# Editing an antibody Fv against a STAS-like domain of Pasteurella multocida

The site on this STAS-like domain-containing protein from Pasteurella multocida posed a mixed chemical problem. Its helical part presented valine and isoleucine side chains among threonines and a glutamate, while the neighbouring loops combined aspartates, hydrophobic residues and exposed backbone. A binder had to cover nonpolar surface without leaving buried charges or polar groups short of partners.

The target sequence, which may be one domain of the protein: MKRKQMTNEIKIYVKDFSDDPFGRDDNDGPFNGDKFRREYLSDAFKKFDKIIVDFDGLQAFPGTSFIGSAFVGLMTIDKIPYQTILSKLEVLPKDSVYPETVKIILNTQRHLTIGRL

The starting Fv: VH: DVQLQESGPSLVKPSQTLSLTCSVTGDSITEDFYSWIRKFPGNRLEYMGFVLFIIYIYYNPSLKSRISITRDTSKNQYYLDLNSVTTEDTATYYCANMTTPYWGQGTLVTVSA VL: DIVLTQSPATLSVTPGNSVSLSCRASQSVSNNLHWYQQKSHESPRLLIKYAKKLESGIPSRFSGSGSGTDFTLSINSVETEDFGMYFCQQMRTVNFTFGGGTKLEIK

Co-folded model of the target and the binder:
Amino acid sequence: MKRKQMTNEIKIYVKDFSDDPFGRDDNDGPFNGDKFRREYLSDAFKKFDKIIVDFDGLQAFPGTSFIGSAFVGLMTIDKIPYQTILSKLEVLPKDSVYPETVKIILNTQRHLTIGRL
Amino acid sequence: DVQLQESGPSLVKPSQTLSLTCSVTGDSITEDFYSWIRKFPGNRLEYMGFVLFIIYIYYNPSLKSRISITRDTSKNQYYLDLNSVTTEDTATYYCANMTTPYWGQGTLVTVSA
Amino acid sequence: DIVLTQSPATLSVTPGNSVSLSCRASQSVSNNLHWYQQKSHESPRLLIKYAKKLESGIPSRFSGSGSGTDFTLSINSVETEDFGMYFCQQMRTVNFTFGGGTKLEIK
Repeated sequence: MKRKQMTNEIKIYVKDFSDDPFGRDDNDGPFNGDKFRREYLSDAFKKFDKIIVDFDGLQAFPGTSFIGSAFVGLMTIDKIPYQTILSKLEVLPKDSVYPETVKIILNTQRHLTIGRL
Repeated sequence: DVQLQESGPSLVKPSQTLSLTCSVTGDSITEDFYSWIRKFPGNRLEYMGFVLFIIYIYYNPSLKSRISITRDTSKNQYYLDLNSVTTEDTATYYCANMTTPYWGQGTLVTVSA
Repeated sequence: DIVLTQSPATLSVTPGNSVSLSCRASQSVSNNLHWYQQKSHESPRLLIKYAKKLESGIPSRFSGSGSGTDFTLSINSVETEDFGMYFCQQMRTVNFTFGGGTKLEIK
């Protein structure tokens, strides 16, 4: 297969899921991190080489419970290796708090998911 | 209910280190980001920095050589150290959680010889 | 850094009249622009978040509008308790910044 040219990427806007996402799972509310993972992230990580997640335009900070459930769940539930997530994922806006928040949450939990599930 | 309370000296001499404590009740400082903000005479507000998720610490570039923000999760407290102060650092200092938000009452710190 | 320029610096108004306060950003902050009120000897009080969303417990005479770079706080029928300082604040970039403030005072 010659270069899979298709800069095979998808851009996901969190606001398309909800203007006010929060919480870990359905016990916390309908627009939670687990649901965002299932509906927007899981298939994207299987199908695309680059996944851009853009947090711009929300009506609230989603909180670390939402971000944790959405992104750590890629490792613990979807069984995607930590290094694969790092290589594929880009978080926007680049100069916001979100890129470092996601990076820290993933890194803190990396030992819980590599080779354990 | 969440409460934040600043504590520390109200008078600091030039060239010394200004040290403040924020005590947080009703919420854990590990769950969100917690900030230091100051208000100068003349009503100008400056965002000094924050600690996020106990690991990520951000400093305003204008203060980066002088500022340190630290925390003690067992006491649910976080701290501000500002080195080499001058009279221009005289301000009311606030601790805050900016996402909800919750603000402390503020503490006036005067830098004077 | 994103500079927030508030105008006017001072706004004198007779109670019962309406006012608008301006905040202009040096680059787009999308909707991540917030409005605070601060009275003497009090902590800042959030009025409007994300440009237009009225904070719980804030009177409906306060409203916000705008996006991108130009934002307005409106107060319909100013009451005597509304006098004080008003600040806009952006959280679009990690170096959060405040505007210089508008002082609302009695005419």

Every structure and binding outcome here was computed, and none was measured. Numbering runs sequentially along each chain and follows no antibody scheme. Binder residues are marked VH or VL, and unmarked residues belong to the target. Each variant was made from, and compared with, the working design, meaning the best one up to that point.

## VH F53L

VH Phe53, in CDR-H2, lay against the target's helical residues Thr64 and Ile105. With leucine in its place, the modelled interaction got stronger, and the variant became the working design. VH Leu53 kept both contacts and added Ile104. A flexible aliphatic side chain may have fitted among these branched residues more closely than a flat ring did.

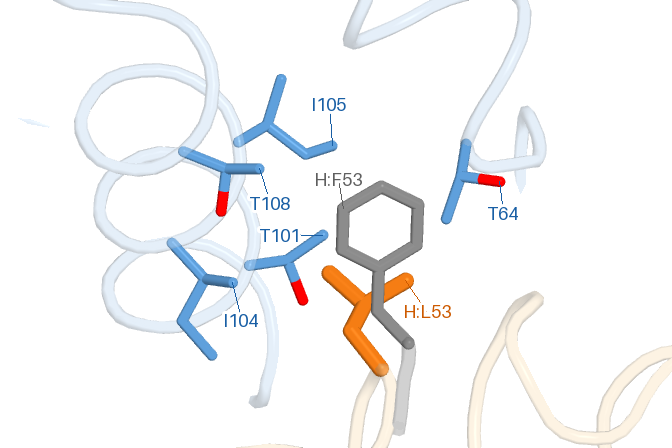
VH F53L near Thr64, Ile104 and Ile105, with the old side chain in gray, the new one in orange and target residues in blue. Only one of the repeated predictions is pictured each time, with dashes for its possible hydrogen bonds; only those that persist from model to model count as bonds in the text.

## VH L53V

The same position was next shortened from leucine, which touched Thr64, Ile104 and Ile105, to valine. Computed binding went down sharply, and VH Leu53 stayed. The variant could not be placed on the target with confidence. Valine is one carbon shorter and branches right next to the backbone, so it probably lacked the reach or shape needed here.

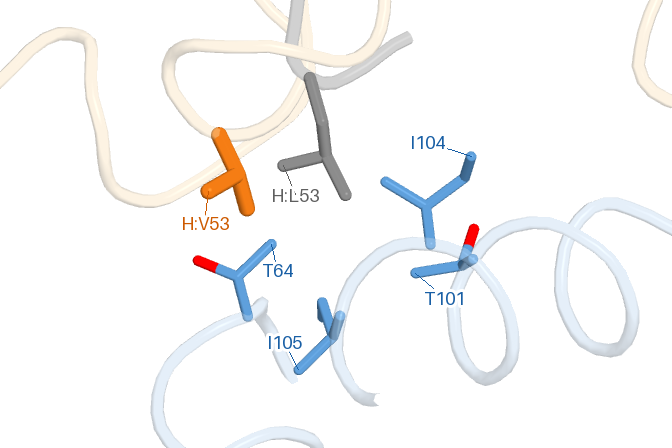
VH L53V with target residues Thr64, Thr101, Ile104 and Ile105.

## VH E31D

VH Glu31, in CDR-H1, made a hydrogen bond to Thr64. Changing it to aspartate was predicted to be neutral, and the edit was not kept. The shorter acid only grazed Thr64, which suggested that the original hydrogen bond contributed little.

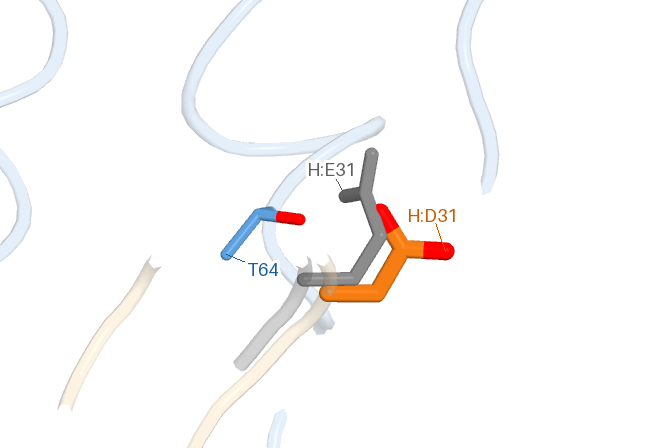
VH E31D beside Thr64 of the target.

## VH I55A

This edit trimmed VH Ile55, a CDR-H2 residue resting on Ile104, to alanine. By the model, the variant was less likely to bind, so isoleucine was retained. VH Ala55 had no consistent contact with the target, although the backbone of VH Glu31 picked up a hydrogen bond to Thr64. That bond apparently did not make up for the lost hydrophobic cover on Ile104.

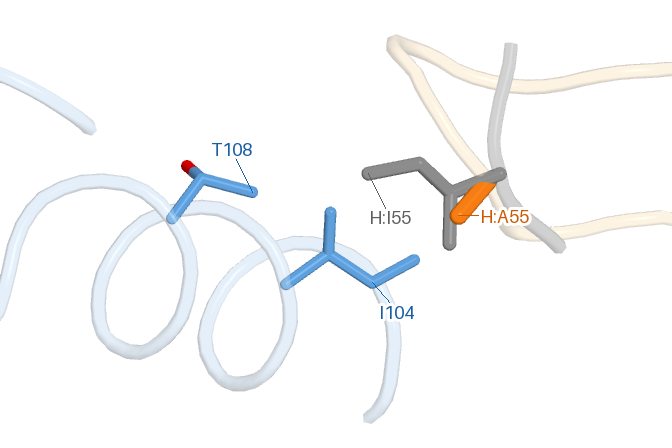
VH I55A with target residues Ile104 and Thr108.

## VL S30Y + Y50N

VL Ser30, in CDR-L1, was hydrogen-bonded to Asp56. VL Tyr50, in CDR-L2, lay along Leu58, Gln59 and Ala60 and bonded to the backbone of Phe61. Changing them to tyrosine and asparagine, respectively, was predicted to be strongly deleterious, and neither edit was carried forward. No reliable bound structure emerged. Crowding near Asp56 and lost packing along the loop were both possible causes, which this variant alone could not separate.

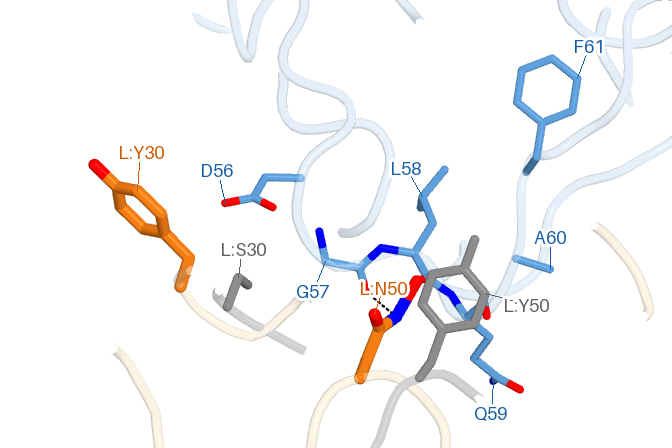
VL S30Y + Y50N along the target loop from Asp56 to Phe61.

## VH L52H

VH Leu52, in CDR-H2, sat against Glu100, Thr101 and Ile104 on the target helix. The modelled interaction got much weaker with histidine there, and the working design was unchanged. The placement of the variant was too uncertain to assign contacts. A rigid, polar imidazole was probably a poor substitute for leucine in a spot that seemed to rely on nonpolar packing.

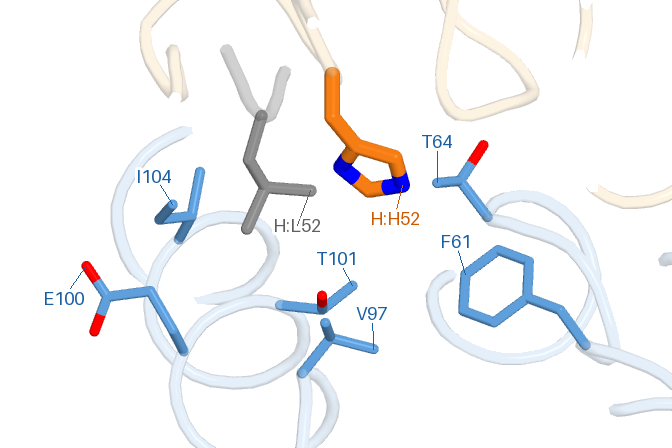
VH L52H with nearby target residues, including Glu100, Thr101 and Ile104.

## VH Y56G

VH Tyr56, also in CDR-H2, leaned on Glu100, and the edit to glycine removed its side chain entirely. Computed binding fell steeply, so the tyrosine remained. The model found no convincing way to dock this variant. Glycine would have uncovered part of the helix and may also have loosened a loop that carried several other contacts.

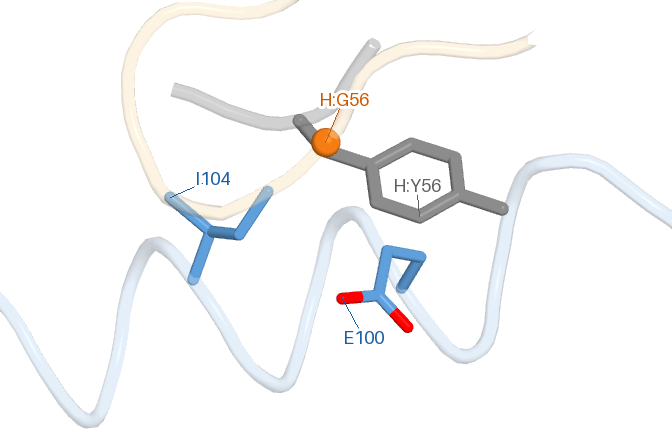
VH Y56G near Glu100 and Ile104, with the variant superimposed on the earlier design's pose.

## VL Y50N

Here asparagine alone replaced VL Tyr50, which covered Leu58 to Ala60 and bonded to the Phe61 backbone. The variant was far less likely to bind, by the model, and was set aside. It again gave no trustworthy pose, probably because a small polar amide offered too little nonpolar surface to the loop. This edit was enough to account for the earlier paired result, leaving the effect of VL S30Y unknown.

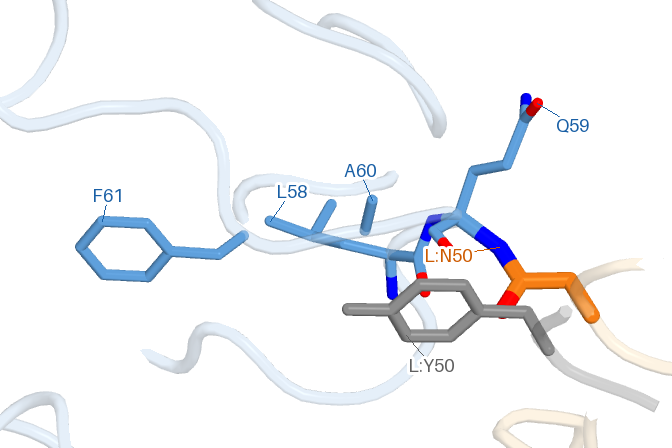
VL Y50N beside Leu58, Gln59, Ala60 and Phe61 of the target.

## VH T99N

VH Thr99, in CDR-H3, touched Phe61 and was changed to asparagine. Computed binding stayed about level, and the working design kept its threonine. VH Asn99 met Phe61 as well, so this contact seemed to accept either small polar side chain.

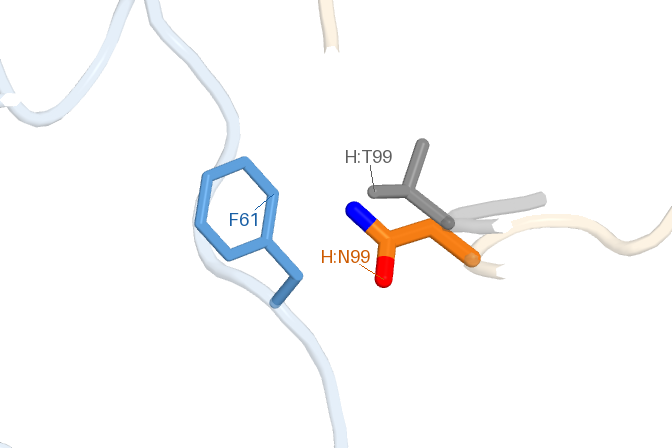
VH T99N next to the target's Phe61.

## VL R92V

VL Arg92, in CDR-L3, formed a salt bridge with Asp56 and rested on Pro93. Valine at this position was predicted to be highly deleterious and was not adopted.

The binder shifted on the target, and VL Val92 lay against Asp95. VH Tyr56 lost Glu100, while VL Asn31 lost its contact with Gly57 and its bond to the Leu58 backbone. New hydrogen bonds from VH Thr30 to Thr64, and from VH Glu31 to the backbone of Thr64 and Ser65, did not compensate. The long, positive arginine had probably anchored the Fv to these acidic loops, which a short neutral side chain could not do.

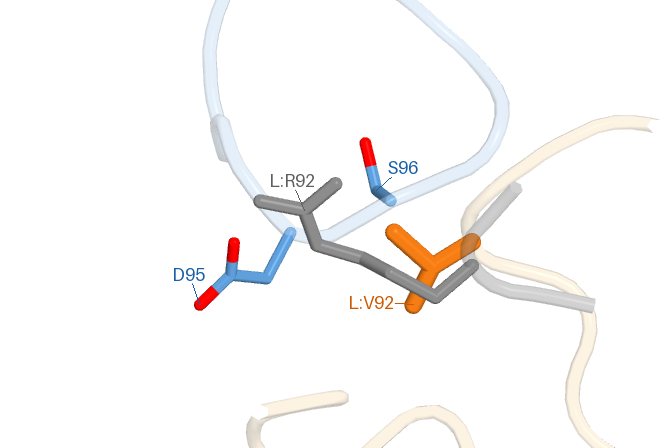
VL R92V near Asp95 and Ser96, with the old binder superimposed on the new pose.

## VH L53W + VL N31S

Tryptophan replaced VH Leu53, which contacted Thr64, Ile104 and Ile105. Serine replaced VL Asn31, which touched Gly57 and bonded to the backbone of Gly57 and Leu58. The modelled interaction became far weaker, and both edits were dropped. The bound arrangement was left uncertain. The indole may have been too bulky, or the serine too short to reach the loop backbone, but neither edit was tested alone.

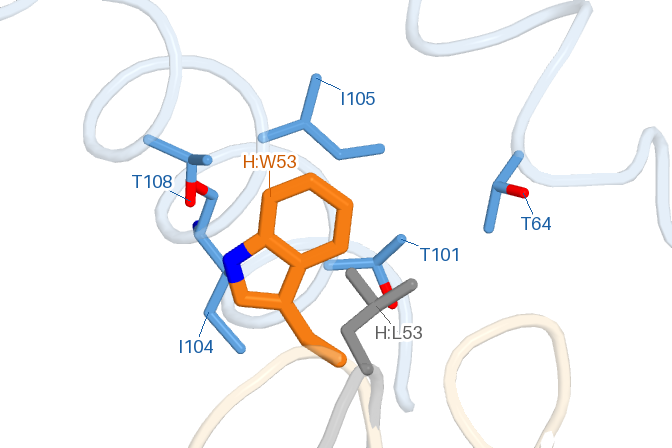
VH L53W near Thr64, Ile104 and Ile105, with the variant overlaid on the earlier design's pose.

## VL Y50I

VL Tyr50, with its packing on Leu58 to Ala60 and its bond to the Phe61 backbone, was changed to isoleucine. By the model, this variant was about as likely to bind as the working design, which retained tyrosine.

VL Ile50 touched only Gln59. VL Asn31 lost its Gly57 packing and Leu58 bond, and VL Phe96 came off Val97, while VH Thr30 and VH Glu31 gained hydrogen bonds at Thr64 and Ser65. Set beside the asparagine result, this suggested that nonpolar bulk mattered more here than the tyrosine's hydrogen bond, although the new VH contacts may have offset some loss.

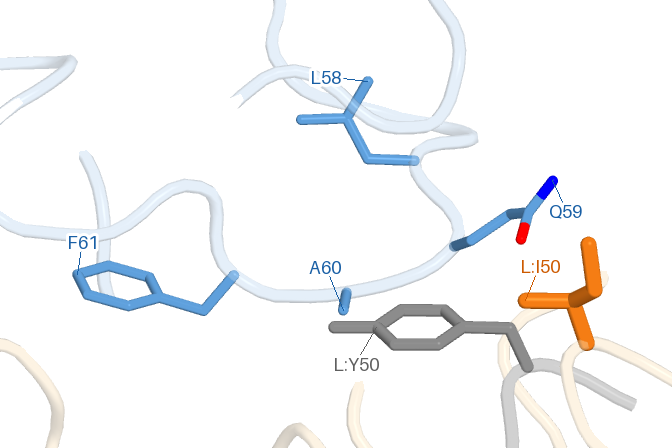
VL Y50I alongside target residues Leu58 to Phe61.

## VH F33W + L53E

VH Phe33, in CDR-H1, packed against Val97, and VH Leu53 against Thr64, Ile104 and Ile105. They became tryptophan and glutamate, respectively. Computed binding went up, and both edits entered the working design.

VH Trp33 reached Phe61. VH Glu53 gave up the isoleucines but packed against Thr64 and hydrogen-bonded to it, and VL Thr93 gained a hydrogen bond to Asp95. The larger ring may have improved aromatic packing, while glutamate, which like leucine reaches further than valine, could accept a bond from the threonine hydroxyl. Neither edit could be credited on its own.

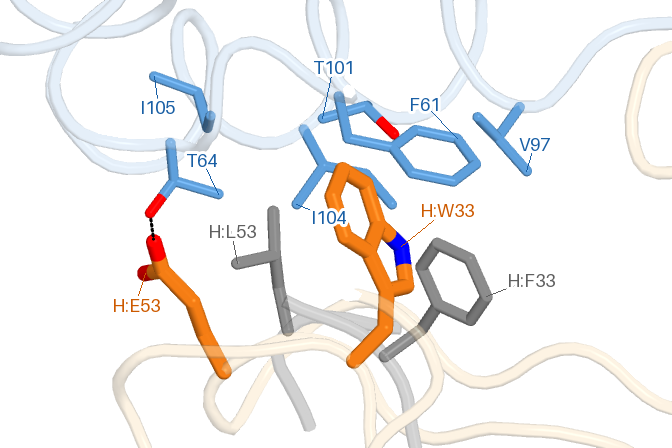
VH F33W + L53E among target residues including Phe61, Thr64 and Val97.

## VH T30A

VH Thr30, in CDR-H1, had no persistent contact with the target in the working design. Its replacement by alanine was predicted to be beneficial and was carried forward. VH Ala30 made no regular contact either, and VL Lys53 lost its salt bridge with Asp20. The contacts did not explain the gain.

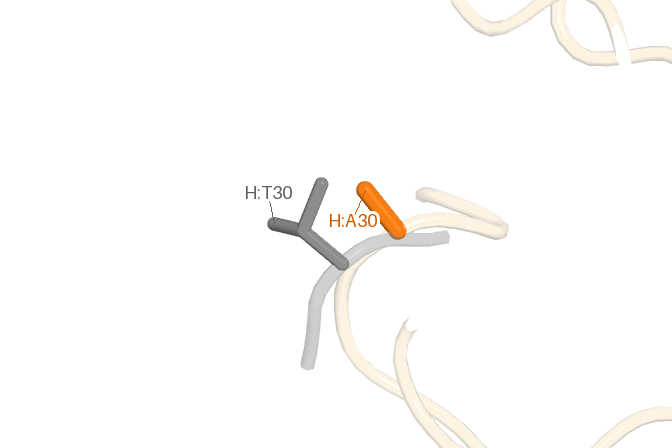
VH T30A, with no target residue close enough to be drawn.

## VL K53R

VL Lys53, in CDR-L2, now only brushed Asp20 and Gln59. With arginine there, the modelled interaction was essentially unchanged, and lysine was kept. VL Arg53 bonded to the Gln59 backbone, while VL Phe96 lost its contact with Val97. The two changes may have cancelled, or this position may simply have mattered little.

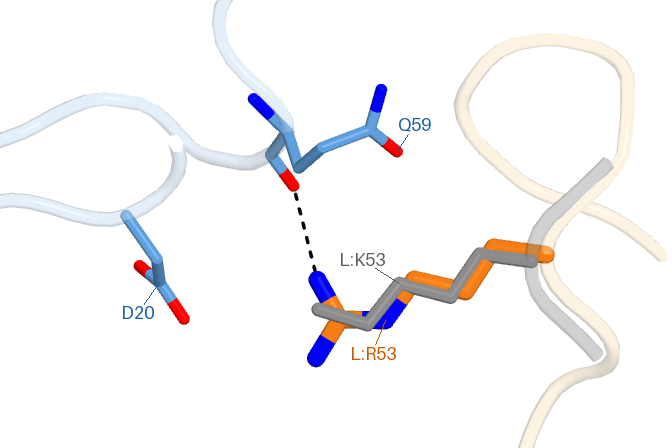
VL K53R with target residues Asp20 and Gln59.

## VH T99R + VL V94K

VH Thr99, by now without a stable target contact, became arginine. VL Val94, in CDR-L3, whose backbone bonded to that of Asp95, became lysine. The pair was predicted to be neutral and was not taken up.

VH Arg99 only skimmed Phe61, Pro62 and Gly63. VL Lys94 preserved the backbone bond, packed against Ser96 and Val97, and formed a salt bridge with Glu100. However, VL Arg92 lost a salt bridge with Asp95, and VL Thr93 lost its hydrogen bond to the same residue. The new charge pair appeared to have been traded for existing ones.

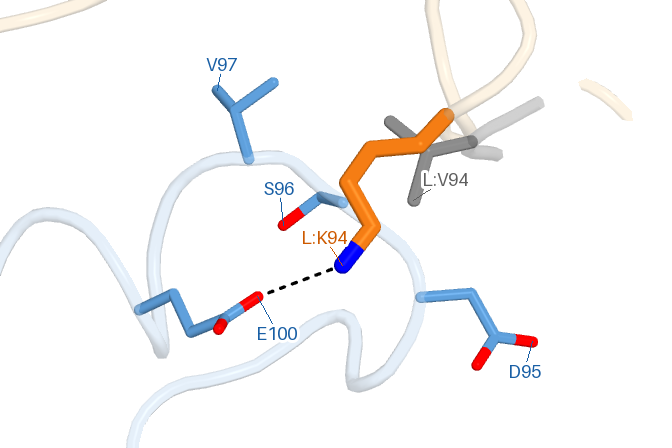
VL V94K near Asp95, Ser96, Val97 and Glu100 of the target.

## The resulting design

The best design overall was the one reached with VH T30A. It differed from the start by VH T30A + F33W + F53E, position 53 having passed through leucine, and its VL was unchanged. By the model it was far more likely to bind than the starting Fv, and its interface was predicted with confidence.

Its sequence: VH: DVQLQESGPSLVKPSQTLSLTCSVTGDSIAEDWYSWIRKFPGNRLEYMGFVLEIIYIYYNPSLKSRISITRDTSKNQYYLDLNSVTTEDTATYYCANMTTPYWGQGTLVTVSA VL: DIVLTQSPATLSVTPGNSVSLSCRASQSVSNNLHWYQQKSHESPRLLIKYAKKLESGIPSRFSGSGSGTDFTLSINSVETEDFGMYFCQQMRTVNFTFGGGTKLEIK

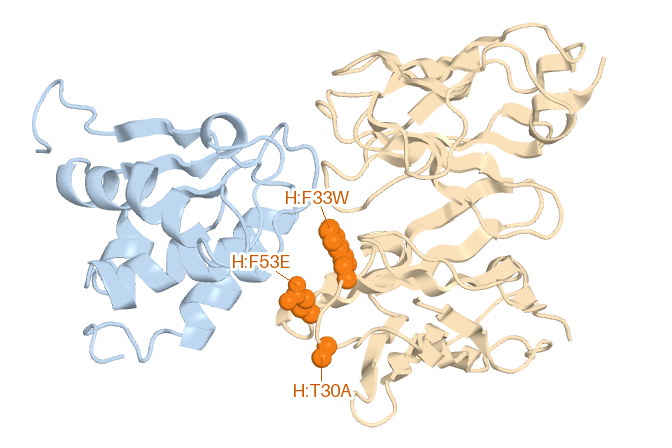
The whole final complex, with the target in pale blue, the binder in pale orange and side chains that differ from the start as orange spheres.

## What the predictions favored at this site

On the helical side, the predictions favored substantial hydrophobic and aromatic side chains. VH Trp33, Phe50, Leu52, Ile55 and Tyr56, with VL Phe96, together covered Phe61, Val97, Glu100, Ile104 and Ile105. VH position 53 needed enough reach toward Thr64: leucine served, as did glutamate when paired with VH Trp33. Alanine was favored at VH position 30, for reasons that remained unclear.

On the loop side, the predictions favored a long, positive side chain at VL position 92, where arginine paired with Asp56 and Asp95, and a sizeable, largely nonpolar one at VL position 50, either tyrosine or isoleucine. Hydrogen bonds from VL Ser30, Asn31 and Thr93 and the VL Val94 backbone completed the modelled interface, though their individual worth was not established.

The changes to avoid were shrinking the CDR-H2 contacts to valine, alanine or glycine, putting histidine at VH position 52 or asparagine at VL position 50, and replacing VL Arg92 with a short neutral residue. Conservative swaps at VH positions 31 and 99 and VL position 53, and extra positive charge in the CDR3 loops, brought no predicted gain.